Side-chain changes in a minibinder against a Schistosoma ubiquitin-like protease domain

The target was the Schistosoma ubiquitin-like protease family profile domain-containing protein.

Target sequence, possibly a single domain: MSSDIVLNFHESLLRKDDLETLEEGCFVNDNIITFQLEYLRHTKLCHSSNILLIDPAASQLLKLVDVESAGMVLDPLECKSKDWVFIVVNDSTSQDSSGGCHWSLLVYSPLLVCAYYFDSLNSSPNYSQAVLLCDKLSTYFGVSSVDVNLPNVIKQSNGYDCGIFCMVFIETICDMILENDFSWRVTLAFDKVSRQVMCKRKSLLECINGLRTSDARAGL

Starting binder: MSKKLRKTRDIIEILRRMIAATERALAAGKSDKIMTNRYYLRQLNKLLDYFEELEKEVEEEDRRNAN

In silico complex, binder last:
């Protein structure tokens, strides 16, 4: 049984059940991640055509299709025109199972012919999936195979915050790209990431509630 | 049938299997995974709708080229 709709924001639809995953101790779901990406597209990235954020469901499909079919997933996203491609990576590997429980991030640059992998766990099955995606992207762009670089990044200390870390990684790296700061390719700003992770659940809820207020006024 | 049509149908089959797996998880009534099966299903159906429309377009192209 579906719960009540609390926000309709462009291509993102949030229900009460989604907001409940923002409670401390809960795994945030893919719909919260999708909202964060949509929010970034329409705010921080609205005047930036060089960054592509690939949604969780599309990243899973891209992972599961053969390399010759990757263009059919990526072309509608205008991927060939992008300098930076952000892909959320899930640990699920099968079209015959539901999604997994761990999120990490791959950032691919066709211009620099390089890729960067960010994982809030010390070890996860996501890395081999990120390598697979990197190879598909390299074939799609018609460039040589690239190594997946592992910048230094703060690690999660609990079992449920990987989605929070993933969203903070995306937002922080996007901010830094927009400021022409590429130091994240070696070390992703530990103190900034740590502070934002501590506040992310609250700041997301405040963001969603602020948008609900604006949406209600437009409806009048 | 063209290679493009075959690839389109292969993608549709992958999506249908992902959807079926997600529907089975919903029917079980519980998931402790980070993906909410209900909302993952919604996104998968949007992708399926896109590729089913593409299939129609490619079928028409193939029919025209066969004549």
């Amino acid at each position: 049984m579906s719960s009540d709709i609390v926000l309709n924001f462009h291509e993102s639809l949030l229900r009460k059940d989604d907001l409940e995953t923002l409670e401390e101790g809960c795994f945030v779901n893919d719909n919260i991640i999708t909202f964060q990406l949509e929010y970034l597209r329409h705010t921080k990235l609205c005047h930036s055509s060089n960054i592509l954020l690939i949604d969780p469901a599309a990243s899973q499909l891209l992972k599961l299709v053969d390399v010759e079919s990757a263009g059919m997933v990526l072309d509608p996203l205008e991927c060939k025109s992008k300098d930076w491609v952000f892909i959320v990576v899930n640990d699920s590997t099968s079209q015959d199972s539901s999604g997994g429980c761990h999120w990490s991030l791959l950032v691919y640059s066709p211009l620099l012919v390089c890729a960067y992998y960010f994982d809030s766990l010390n070890s996860s099955p996501n890395y081999s999936q990120a390598v697979l995606l990197c190879d598909k992207l390299s074939t799609y762009f018609g460039v040589s195979s690239v190594d997946v670089n592992l910048p230094n990044v703060i690690k999660q200390s609990n079992g449920y915050d990987c989605g929070i870390f993933c969203m903070v990684f995306i937002e922080t790296i996007c901010d830094m790209i927009l400021e022409n700061d590429f130091s994240w390719r070696v070390t992703l700003a530990f103190d900034k990431v740590s502070r934002q992770v501590m506040c992310k659940r609250k700041s997301l809820l405040e963001c969603i509630n602020g948008l609900r207020t604006s949406d209600a006024r437009a409806g009048l | 049938m063209s290679k493009k049509l075959r690839k389109t149908r292969d993608i549709i089959e992958i999506l249908r299997r992902m959807i079926a797996a997600t529907e089975r998880a919903l029917a079980a009534g519980k998931s402790d995974k980070i993906m909410t099966n209900r909302y993952y299903l919604r996104q998968l159906n949007k992708l399926l709708d896109y590729f089913e429309e593409l299939e129609k377009e490619v079928e028409e192209e193939d029919r025209r080229n066969a004549n």

All structures and effects described here were computed, and none was measured experimentally.

L15F/Q43Y reduced predicted binding relative to the starting binder, the initial reference. In helix 1, F15 added target M72 to its L61 contact, while Y43 in helix 2 reached beyond target A57 to A58 and L61. However, the binder shifted and its I11 lost target L61 and S69, suggesting that the extra bulk disturbed the existing fit.

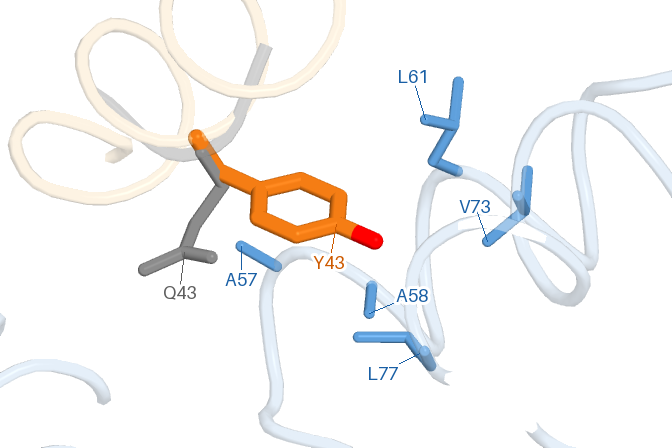
Q43Y near target A57, A58 and L61, with the old binder laid onto the new pose (old side chain gray, new orange, target blue). Here and below, any dashes link polar atoms that lie close in one sampled model; the description keeps to bonds found in a majority of the models.

K7R/T8I, in helix 1, left predicted binding essentially unchanged. I8 settled against target M72, which threonine had only grazed, but R7 merely touched target E68 where lysine had formed salt bridges with D66 and E68. Gain and loss may have cancelled.

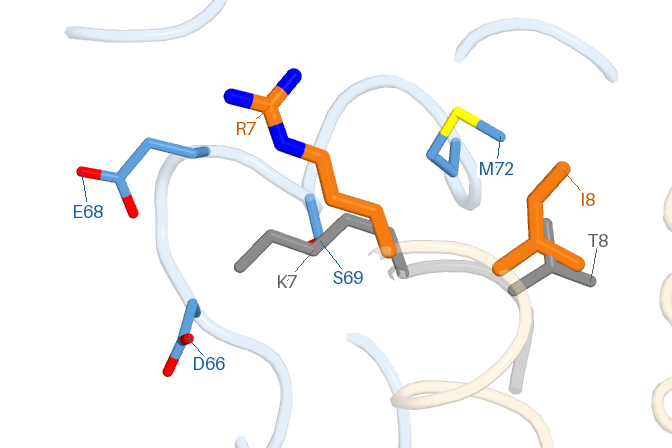
K7R/T8I beside target D66, E68, S69 and M72.

With R17T/F51W, the modelled interaction got weaker. T17 in helix 1 still touched target Q95 but lacked arginine's salt bridge to D96. W51 in helix 2 kept target M72 and V73 but lost L61. Either loss could have been responsible.

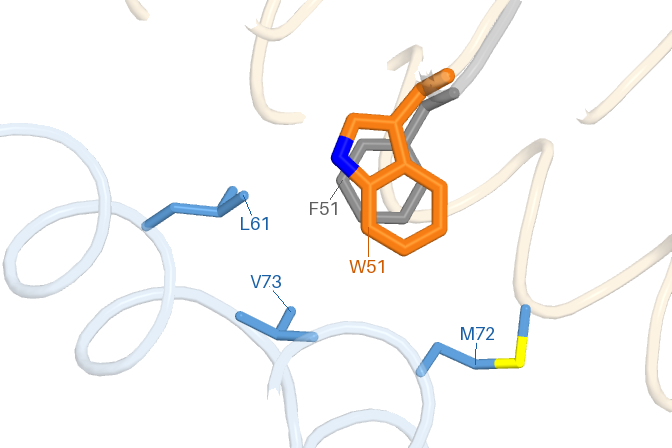
F51W with target L61, M72 and V73.

L15F/I34T was far less likely to bind, by the model. In the reference, L15 rested on target L61, while loop residue I34 had no consistent partner. The mutant could not be placed reliably, so there were no new contacts to explain the drop.

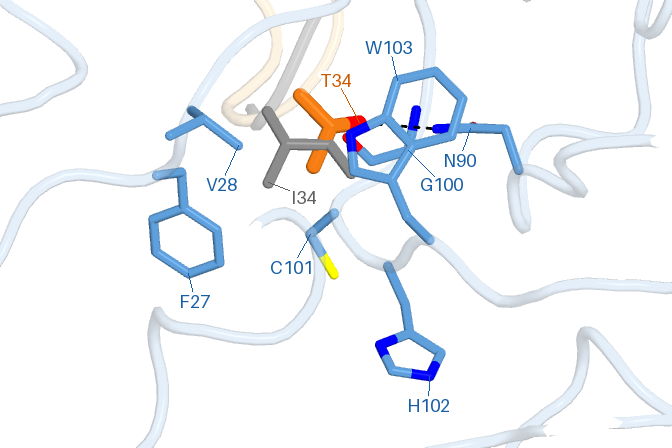
I34T near target F27, H102 and W103.

M18Q/Y40F made no appreciable difference to predicted binding. In helix 1, Q18 gave up methionine's contacts with target Q60 and L61 but hydrogen-bonded to the backbone of S94, Q95 and S97, perhaps in compensation. F40 in helix 2 kept target A57 and added D30.

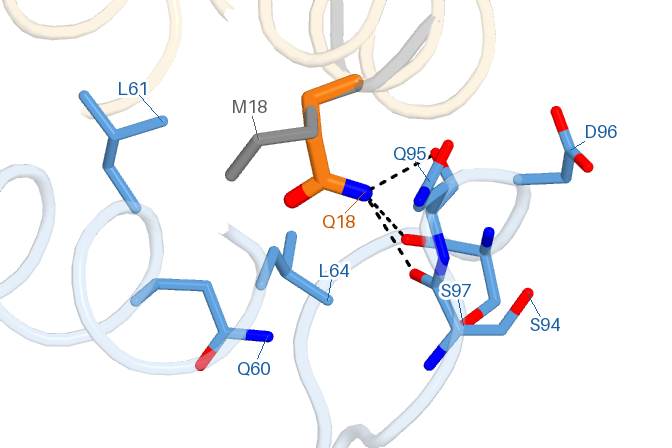
M18Q among target Q60, L61, L64 and S94 to S97.

M18D/I34L sharply reduced predicted binding and left the binder's placement uncertain. M18 had lain against target L61 and L64, where burying a carboxylate would probably be costly, although the loop change could also have contributed.

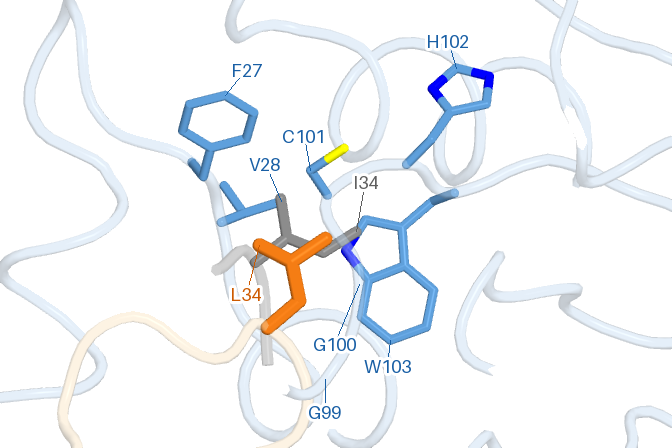
I34L beside target F27, G100, H102 and W103.

N37L/Y39F, in helix 2, weakened the modelled interaction. Position 37 only brushed target S98 before and after, while F39 extended from target N31 to D30 and T34. Binder R42 lost target L13 and sat near the like-charged R15, a possible source of the penalty.

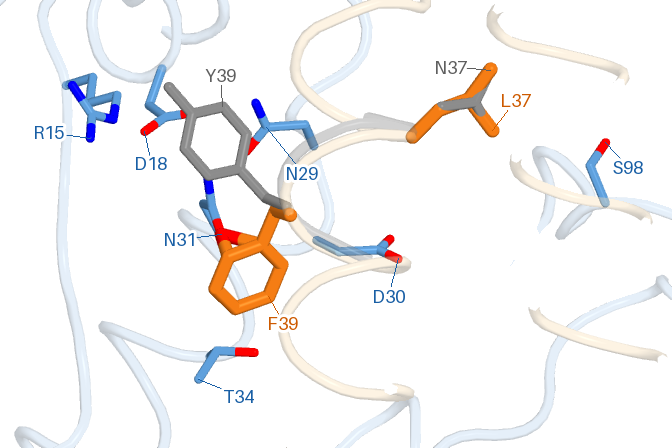
N37L/Y39F with target R15, D30, N31, T34 and S98.

For M35L/K46E, predicted binding stayed about level. Loop position 35 remained at the fringe of target N29. In helix 2, E46 replaced a salt bridge and hydrogen bond to target E11 with a like-charge pairing. The contacts did not explain why this was tolerated.

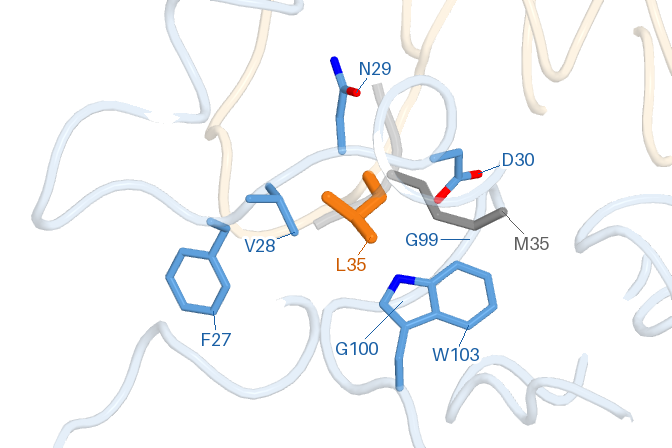
M35L near target N29, D30 and W103.

M18R/I34V made the modelled interaction much weaker, and no dependable complex emerged. Like aspartate, arginine put a charge where methionine had met the target's leucines, which plausibly hurt, but again the loop had changed too.

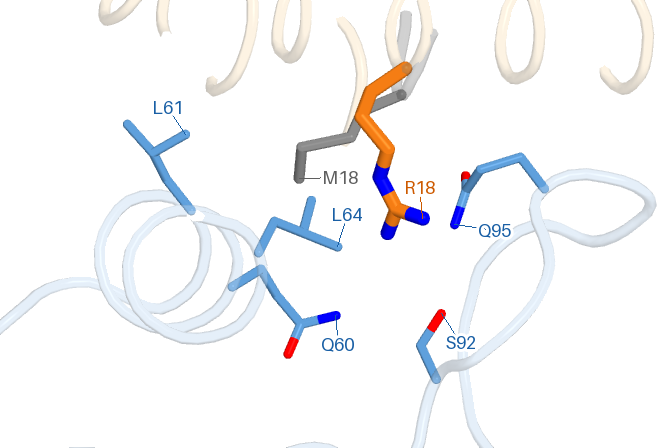
M18R with target Q60, L61, L64 and Q95.

I14R/L15Q greatly reduced predicted binding. These helix 1 positions had covered target L61, L64 and V65, with I14 also touching target Q95. The mutant had no trustworthy binding geometry, consistent with charged and polar groups being poor partners for that greasy patch.

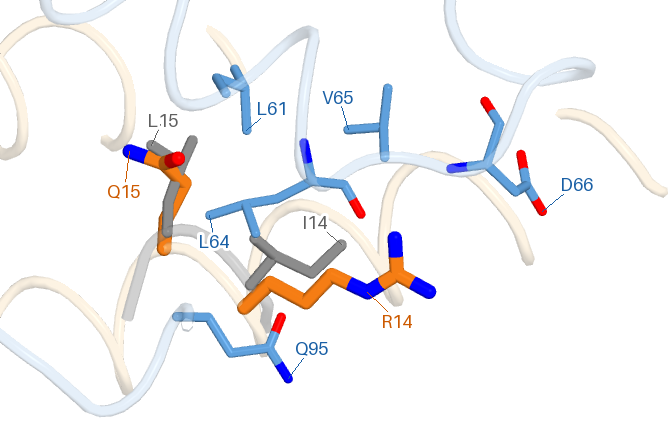
I14R/L15Q laid onto the earlier pose, near target L61, L64 and V65.

By the model, L15F/Y50F was much less likely to bind. L15 had contacted target L61, and Y50 in helix 2 target P76, but the mutant's contacts could not be assigned. All three mutants with F15 had fared badly, hinting that the ring was too bulky, though it was never tested alone.

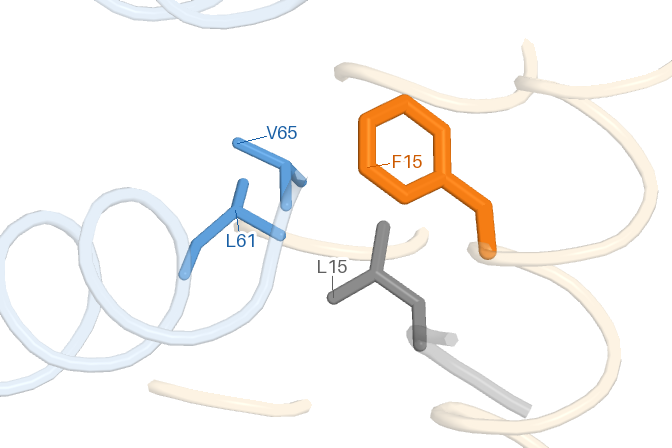
L15F beside target L61 and V65.

D32N/Y39F improved predicted binding and replaced the starting binder as the reference. Loop residue D32 had only skimmed target F27, whereas N32 hydrogen-bonded to the target backbone at G99 and G100. F39 again added target D30 and T34 to N31, while binder R38 lost its salt bridge to target D17. Since Y39F had also appeared in a losing pair, the new amide, which can donate hydrogen bonds, was a plausible but unproven contributor.

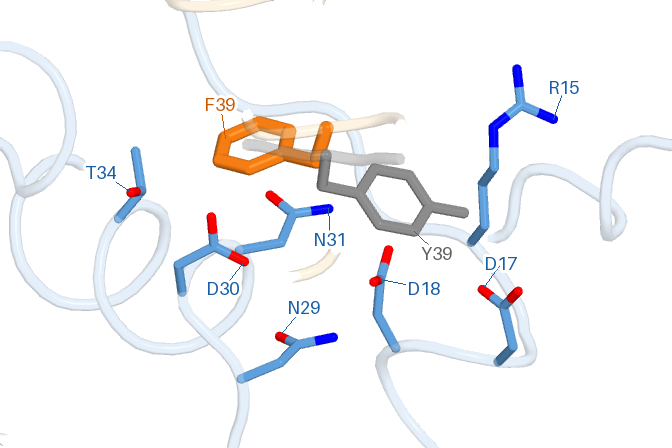
Y39F among target D17, D30, N31 and T34.

A25E/F39H strengthened the modelled interaction and was carried forward. In helix 1, alanine had scarcely reached target S98, but the longer E25 touched S97 and hydrogen-bonded to the side chain and backbone of S98. H39 preserved the ring contacts with target D30, N31 and T34 and added hydrogen bonds to the latter two. Both changes appeared to suit their polar surroundings.

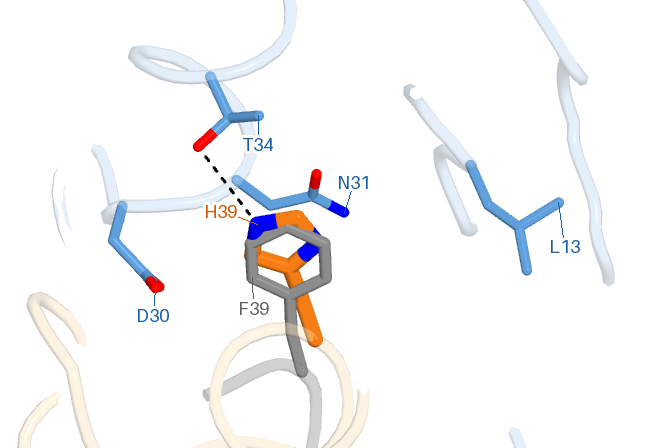
F39H with target L13, D30, N31 and T34.

With S31K/T36S, both in the loop, predicted binding improved, and this mutant became the reference. Position 31 had no stable partner either way. T36 had hydrogen-bonded to target S98, whereas S36 made a backbone hydrogen bond with target D30. Binder N32, K33 and I34 gained contacts with target S98, F27 and H102, respectively, although binder M18 lost target Q95. A better-seated loop may have outweighed that loss.

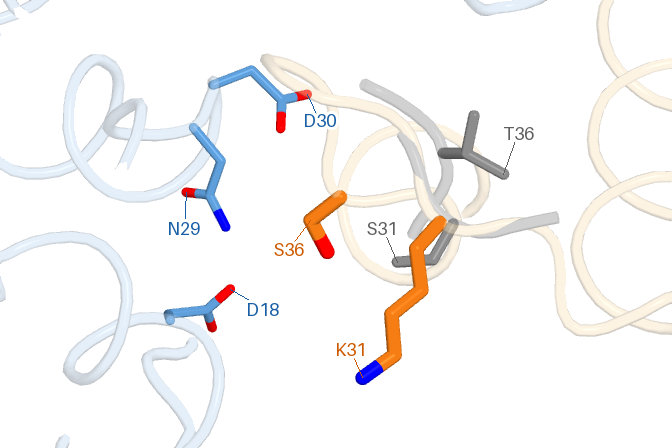
S31K/T36S near target D18, N29 and D30, with the old binder laid onto the new pose.

I34E/L44V was less likely to bind than that reference, by the model. I34 had by then nestled against target F27 and G100 to W103. E34 retained those contacts and added hydrogen bonds, but brought its charge close to target D91. Repulsion or charge burial seemed the likelier cause, since position 44 in helix 2 had no lasting target contact in either form.

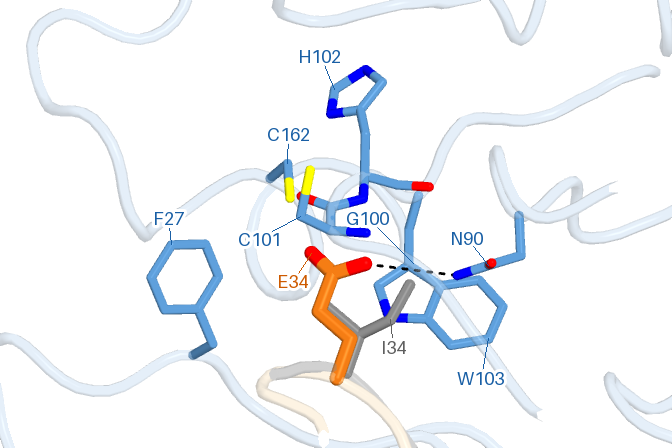
I34E among target F27, N90, H102 and W103.

R42K/Y50L, in helix 2, left the modelled interaction about as strong, and the reference stood. K42 lost arginine's hydrogen bond to the backbone of target E11. L50 kept the contact with target P76, and binder L54 picked up target M72, possibly offsetting the loss.

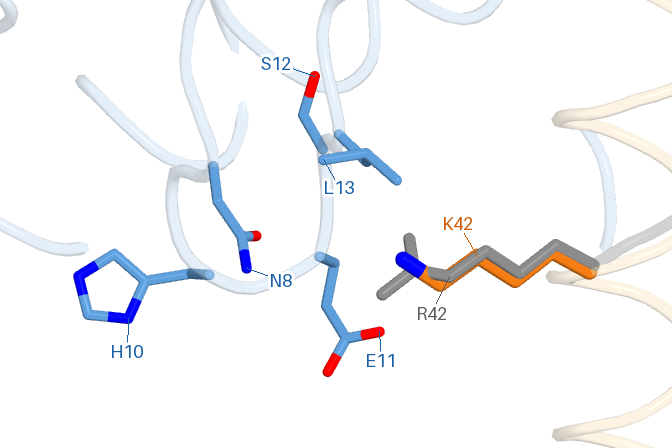
R42K beside target E11, S12 and L13.

The best design overall carried A25E/S31K/D32N/T36S/Y39H, and its predicted binding was greatly improved over the start, with a confidently modelled interface.

Final binder: MSKKLRKTRDIIEILRRMIAATERELAAGKKNKIMSNRHYLRQLNKLLDYFEELEKEVEEEDRRNAN

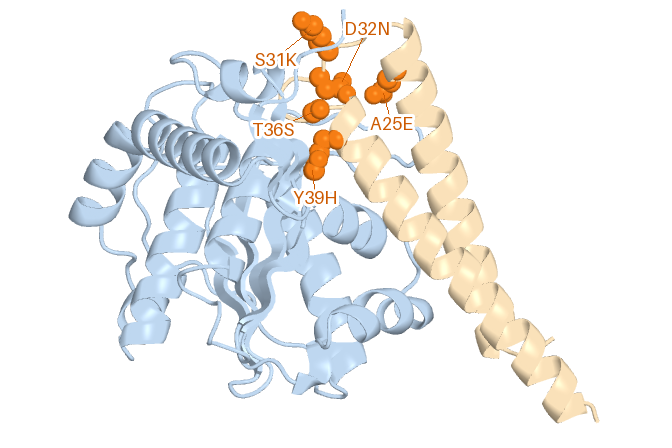
The whole final complex, with the target pale blue, the binder pale orange and side chains that differ from the start as orange spheres.

For this target, the predictions favored a hydrophobic face of binder I11, I14, L15, M18 and F51 over target L61, L64, V65, M72 and V73. Beside it, they favored polar partners: binder R17 for target D96, E25 for target S97 and S98, and a hydrogen-bonding ring, H39, for target N31 and T34. The preferred binder loop combined K31, an amide at 32 and a small serine at 36, with nonpolar I34 against target F27, H102 and W103. Binder positions 7, 8, 35, 40, 42 and 46 tolerated the replacements tried, as did 50 with leucine.

Because changes came in pairs, these single-residue preferences remained inferences. Within that limit, the predictions argued against charge at binder positions 14, 18 and 34, a bulky ring or polar group at 15, and giving up the R17 salt bridge while enlarging F51.